# Antibody substitutions against a PRC-barrel domain protein

The target is a PRC-barrel domain-containing protein from Nitrososphaerota.

Target sequence, whose residues carry no prefix below: MQSSSEPAVLRWDRVIHKGVRTKDGMPLGNIASEEQDSIVVLGTRSRIYKIPKSRVESFDGSQVLVDIPAQEMGSYRV

Starting antibody Fv, with heavy (H:) and light (L:) chains each numbered sequentially: VH: QVQLVQSGAEVKKPGASVKVSCKAFGYTFTDYLIHWVRQAPGQGLEWVGWIIPFLGLTNYAQKFQGRVTMTRDTSISTAYMELSRLRSDDTAVYYCARYDSDESLTDIWGQGTMVTVSS VL: DIQMTQSPSSVSASVGDRVTIACRASESIHYELNWYQQRPGKAPQLLIYAASSLESGVPSRFSGSGSGTDFTLTINSLQPEDFATYYCQQESFLTNTFGGGTKLEIK

A model of the two together, with the target as the first chain:
């Protein structure tokens, strides 16, 4: 029995400034903005990541978890 | 040659506004954040805010919220910082800076713009 | 905004000395801490990023340690060119707050 679908994020405006963790638990940075299909994350050394909203696995009110391992984050740098 | 070149020194009266420019040379302007940092004479460094030139997205230190506006013109690779309702304690050198977020971290700082606020 | 408390505010030391400078964040910033050196009349220069990673071209006598809220810059065997002001800077929470600085002076 598949449970009712629950969106990973109820309100995307609530994720602004929140932390982002990779699939393997590594801190990536903080969300600077949200766009139609992506979030913009600012990491250390002013690295900018553009991550599809479809890759966001969950949000617990404090942190967003993305379904991308830290090793793969270079592919999302802008 | 990678560099950031800022506009010249300004002398302002209290209550006025100042707009400092920062033109990028030798790299793709939209690939990197521009930070603004100031330093009052004999004092420490104070972060004012940043702008992401690609998006025009900004964030400001709480102290400056409501008085600072950061903008850019990507067609001429130039960032701007405007500070309003100036007071004497805004007298400082204002720097723009680009962090190099590639593997060879090399920060690039502008030469600084002295802003003097006096009666 | 995160507060960055840097101590001491000044240090008097001699060439060859070992100096330790502390920086504390008001909340955890993980490893998102940089150290800058500023010589009189010059723009700041990055020494250390990510708490402990040495910037290219920086002498190995500089080292950084710490994570979370407590960080340390250590300079082993001071050289004449090391007399400058040192700043920590955090990069968490979409901000880049500097510490108050530590002026390192010749004794």

Every structure and every effect on binding described here is computed rather than measured.

## The heavy-chain loops

Problem: What does H:Tyr32His/H:Tyr99Phe do to the starting design?

Solution: Predicted affinity rises, and this becomes the running best. H:Tyr99 only grazes target Arg45 and Ser46, whereas H:Phe99 makes a backbone hydrogen bond to Ser46. Position H:32 has no lasting contact either way. Among other shifts, H:Phe54 settles against Ile48 and Val78. Neither substitution can be credited alone.

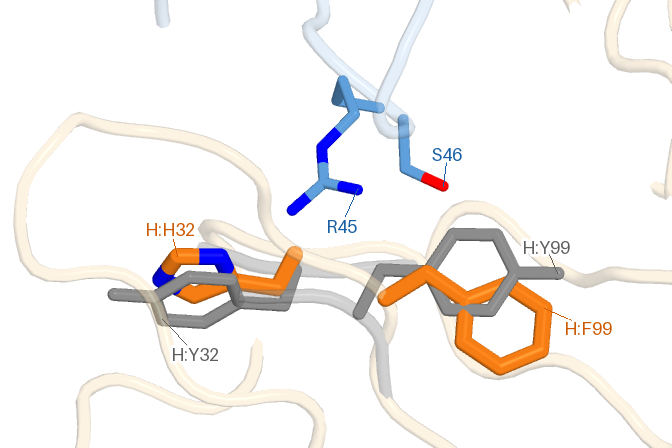
H:Tyr32His/H:Tyr99Phe, with old side chains gray, new ones orange, and target Arg45 and Ser46 blue. Only one of the repeated predictions is pictured each time, with dashes for its possible hydrogen bonds; the text goes by what most predictions agree on, which may be fewer bonds.

Problem: How does H:Phe54Met in CDR-H2 compare?

Solution: Predicted affinity holds about level, and the running best stays. Methionine gives up the ring's packing on Ile48 and Val78, while L:His30 regains a contact with Pro27. The ring therefore seems dispensable here.

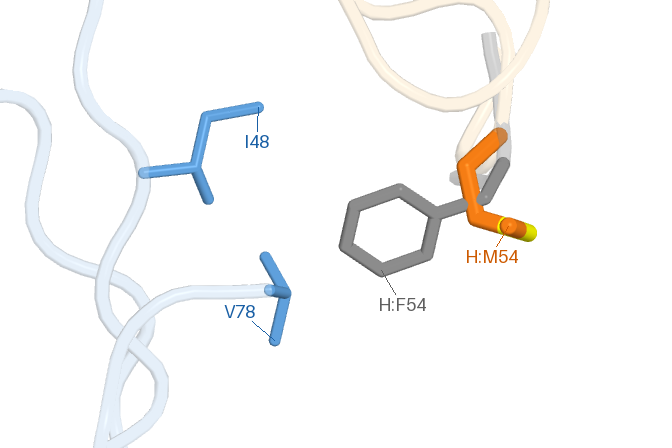
H:Phe54Met beside target Ile48 and Val78.

Problem: What follows from H:Asp31Asn/H:Asp100Ile?

Solution: The result is a far poorer predicted binder and is set aside. Isoleucine cannot keep the salt bridge from H:Asp100 to Arg77, and merely brushes Arg45 and Ser46. Position H:31 loses its faint contacts, and the H:His35 hydrogen bond to Ser46 disappears. The lost charge pair is a plausible cause, though this step does not isolate it.

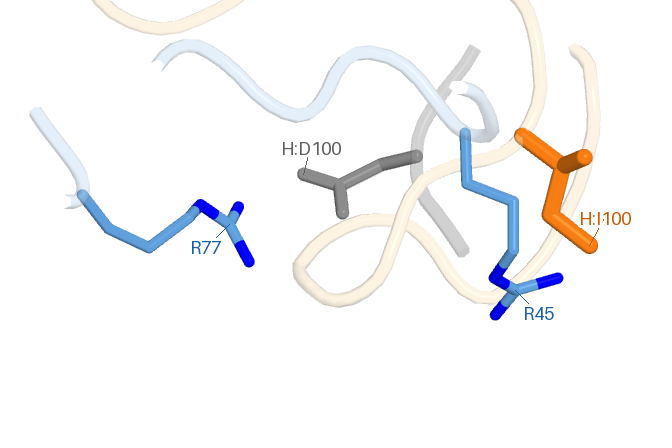
H:Asp100Ile with target Arg45 and Arg77.

Problem: How does the running best respond to H:Leu33Gln/H:Asp100Trp?

Solution: Predicted affinity falls sharply, so neither is kept. H:Leu33 had rested on Leu42, Ser46 and Ile48, and H:Asp100 had paired with Arg77. The variant cannot be placed reliably on the target, leaving its contacts unknown. A polar amide on a greasy patch and a bulky ring replacing a charge could both contribute.

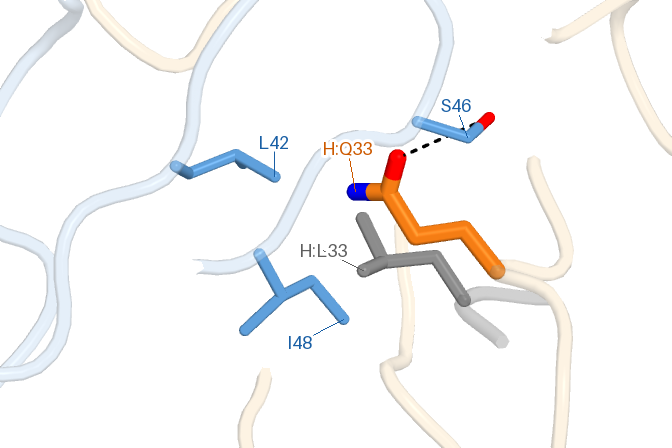
H:Leu33Gln with target Leu42, Ser46 and Ile48.

Problem: What comes of H:Asp31Asn/H:Leu105Glu?

Solution: The pair is predicted to strengthen binding and joins the running best. H:Asn31 lies against Val78, which the aspartate hardly reached. H:Glu105 loses the leucine's glancing contact with Arg45 and finds no steady partner, so the contacts give no grounds for crediting a new salt bridge. Either substitution may be responsible.

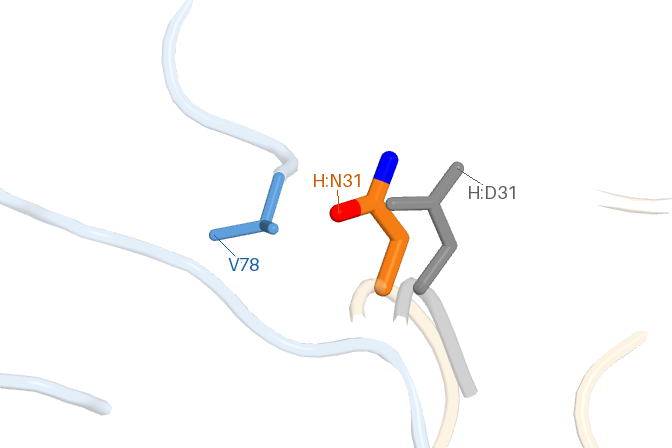
H:Asp31Asn next to target Val78.

## Both chains along the target's strands

Problem: What is the effect of H:Asp100Ile/L:Leu94Ser?

Solution: Predicted affinity falls steeply, and the pair is dropped. L:Leu94 spreads across His17, Asn30, Ile31, Ala32 and Leu42, while serine offers only a hydrogen bond to the Ile31 backbone. H:Ile100 touches Arg45 and makes a backbone hydrogen bond to Ser46, but forfeits the Arg77 salt bridge. The new bonds apparently cannot repay the lost packing and charge pairing.

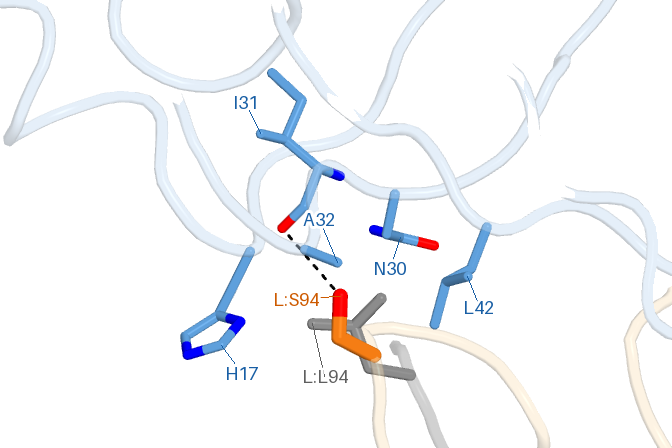
L:Leu94Ser among target His17, Asn30, Ile31, Ala32 and Leu42.

Problem: Where does H:Ile52Val/L:Tyr49Thr lead?

Solution: It gives a poorer predicted binder, leaving the running best unchanged. H:Ile52 sits against Leu42, but the shorter valine only skims Ile48. Framework position L:49 still meets Arg45 as threonine, although H:Ser101 loses its hydrogen bond to that arginine. Shrinking both side chains may loosen the fit.

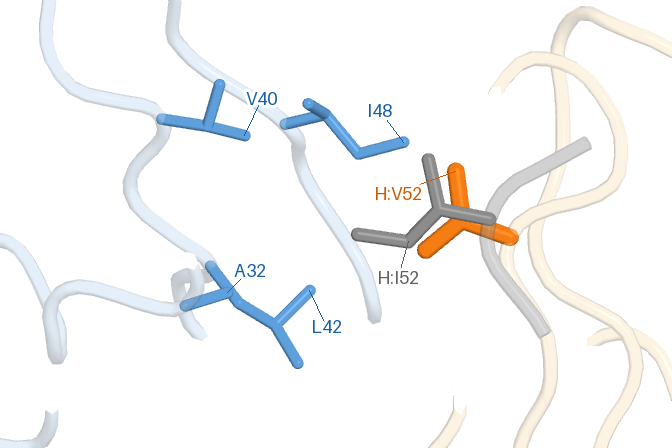
H:Ile52Val with target Ala32, Val40, Leu42 and Ile48.

Problem: How does H:Leu55Phe/H:Glu105Tyr fare?

Solution: It is predicted to weaken binding greatly and is discarded. H:Phe55 keeps the Val40 contact and adds Glu35, and H:Tyr105 just reaches Arg45. Meanwhile H:Phe54 leaves Ile48 and H:Asn31 leaves Val78. The larger rings may displace their neighbours, but the contacts do not clearly explain so large an effect.

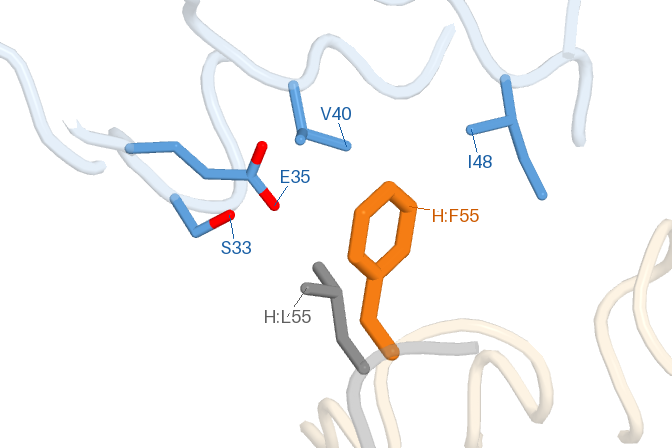
H:Leu55Phe near target Ser33, Glu35, Val40 and Ile48.

Problem: What happens with L:Tyr31Phe in CDR-L1?

Solution: Predicted binding is essentially unchanged, and tyrosine stays. Removing the hydroxyl ends both a hydrogen bond to the Pro27 backbone and the packing against that proline. This target loop contact seems to contribute little.

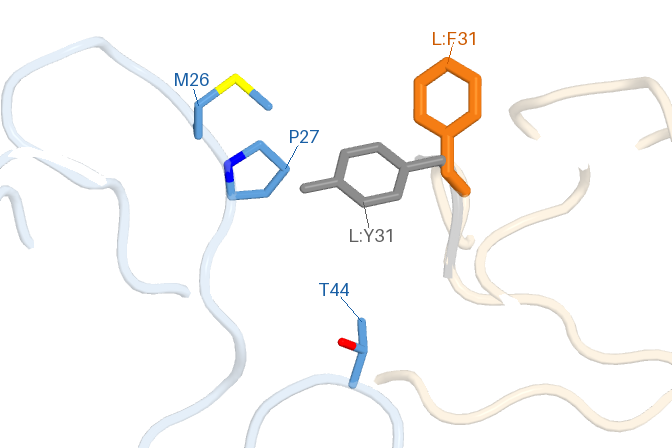
L:Tyr31Phe with target Met26, Pro27 and Thr44.

Problem: What does L:Leu94Ile in CDR-L3 change?

Solution: Predicted affinity falls a long way, so leucine is retained. Isoleucine still meets His17, Asn30 and Leu42 but no longer Ile31 or Ala32, and H:Ser101 loses its bond to Arg45. The isomers are similarly hydrophobic, which points to shape: branching next to the backbone probably fits this surface less well.

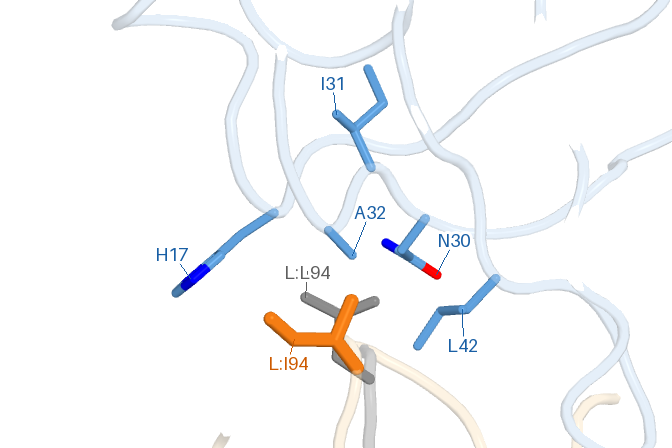
L:Leu94Ile facing target His17, Asn30, Ile31, Ala32 and Leu42.

Problem: What about H:Leu33Tyr in CDR-H1?

Solution: This is a much poorer predicted binder and is not carried forward. Tyrosine keeps Ser46 and Ile48 but loses Leu42, and H:Asn31 comes off Val78. The site likely has too little room for a long, rigid aromatic side chain.

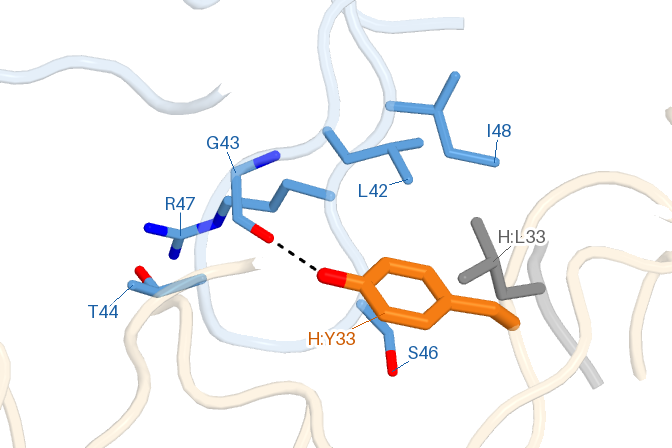
H:Leu33Tyr along the target stretch that includes Leu42, Ser46 and Ile48.

## Around target Arg45, Ser46 and Arg77

Problem: What results from L:His30Val/L:Glu91Ser?

Solution: Binding is predicted to weaken severely, and the running best stands. L:Glu91 lies against Thr44 and Arg45 and hydrogen-bonds to the Arg45 backbone; serine keeps none of this. L:Val30 lets go of Pro27, and L:Phe93 loses its backbone bond to Asn30, though L:Tyr31 gains contacts. Losing the glutamate's reach is a likely cause, but the two substitutions are not separated.

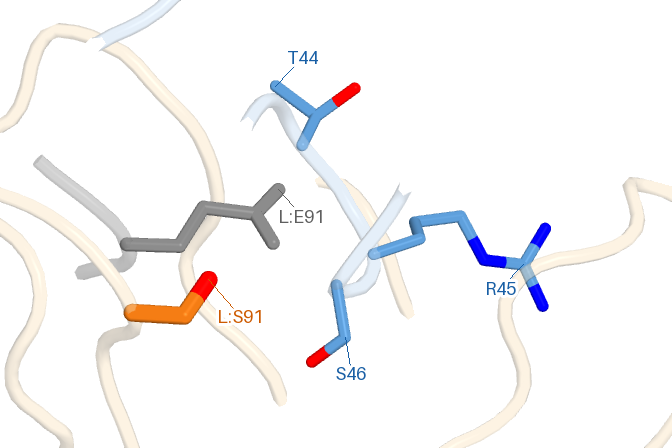
L:Glu91Ser beside target Thr44, Arg45 and Ser46.

Problem: What does H:Asp100Gly do by itself?

Solution: Predicted affinity falls, and aspartate remains. Glycine preserves a backbone hydrogen bond to Arg45 but loses the Ser46 packing and the Arg77 salt bridge. H:Ser101 shifts its hydrogen bond from Arg45 to Arg77. Together with the earlier steps at H:100, this suggests that the acidic side chain itself matters.

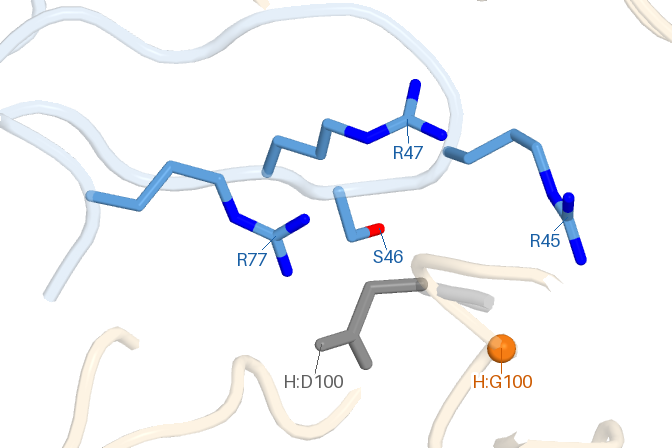
H:Asp100Gly with target Arg45, Ser46, Arg47 and Arg77.

Problem: How does H:Asp102Asn, further along CDR-H3, compare?

Solution: Predicted affinity scarcely moves, and the running best is kept. The neutral amide trades a salt bridge with Arg77 for slight contact with Arg47 and Arg77. Salt bridges to the same arginine need not be equally valuable, and H:Asp100 may supply enough countercharge.

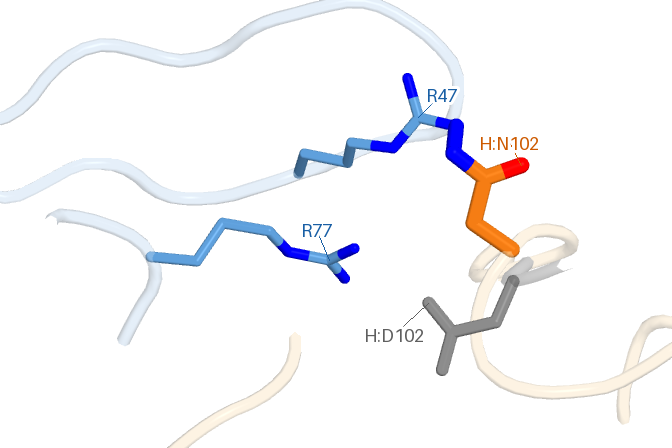
H:Asp102Asn near target Arg47 and Arg77.

Problem: What is the outcome of H:Leu33Val?

Solution: The variant is a better predicted binder and becomes the running best. Valine covers Leu42, Ser46 and Ile48 just as leucine does. H:Phe54 gains Val40 and H:Asp100 gains Arg47, while H:Ser101 loses its bond to Arg45. A smaller nonpolar side chain may let the neighbouring loops settle closer, consistent with the result for tyrosine.

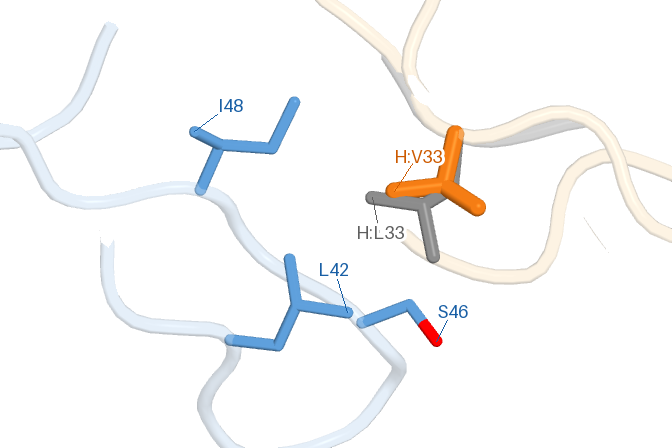
H:Leu33Val against target Leu42, Ser46 and Ile48.

## The whole interface

The overall best design carries H:Asp31Asn/H:Tyr32His/H:Leu33Val/H:Tyr99Phe/H:Leu105Glu. It is a far better predicted binder than the start, and its interface is modelled with confidence.

Its sequence: VH: QVQLVQSGAEVKKPGASVKVSCKAFGYTFTNHVIHWVRQAPGQGLEWVGWIIPFLGLTNYAQKFQGRVTMTRDTSISTAYMELSRLRSDDTAVYYCARFDSDESETDIWGQGTMVTVSS VL: DIQMTQSPSSVSASVGDRVTIACRASESIHYELNWYQQRPGKAPQLLIYAASSLESGVPSRFSGSGSGTDFTLTINSLQPEDFATYYCQQESFLTNTFGGGTKLEIK

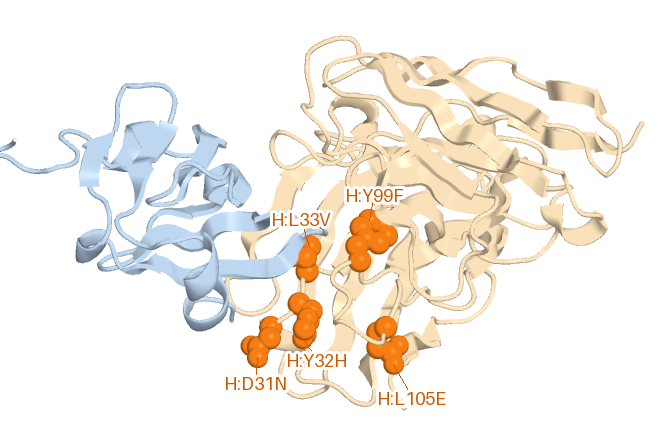
The final complex, with the target pale blue, the binder pale orange, and side chains that differ from the start as orange spheres.

On the target's strands, the predictions favor closely fitted nonpolar side chains. These are a compact valine at H:33 against Leu42 and Ile48, and leucine at L:94 against His17, Asn30, Ala32 and Leu42. They also lean toward keeping H:Ile52 and H:Leu55, though that evidence comes from paired substitutions.

Around the target's loop arginines, the predictions favor acidic and hydrogen-bonding partners, especially H:Asp100 for Arg77 and probably L:Glu91 for Arg45. In the final model, H:Asp107, L:Tyr36 and L:Gln89 also engage Arg45.

Positions H:54, H:102 and L:31 tolerate the conservative substitutions tried. The predictions argue against aromatic bulk at H:33, a differently branched or small polar side chain at L:94, and removing the aspartate at H:100.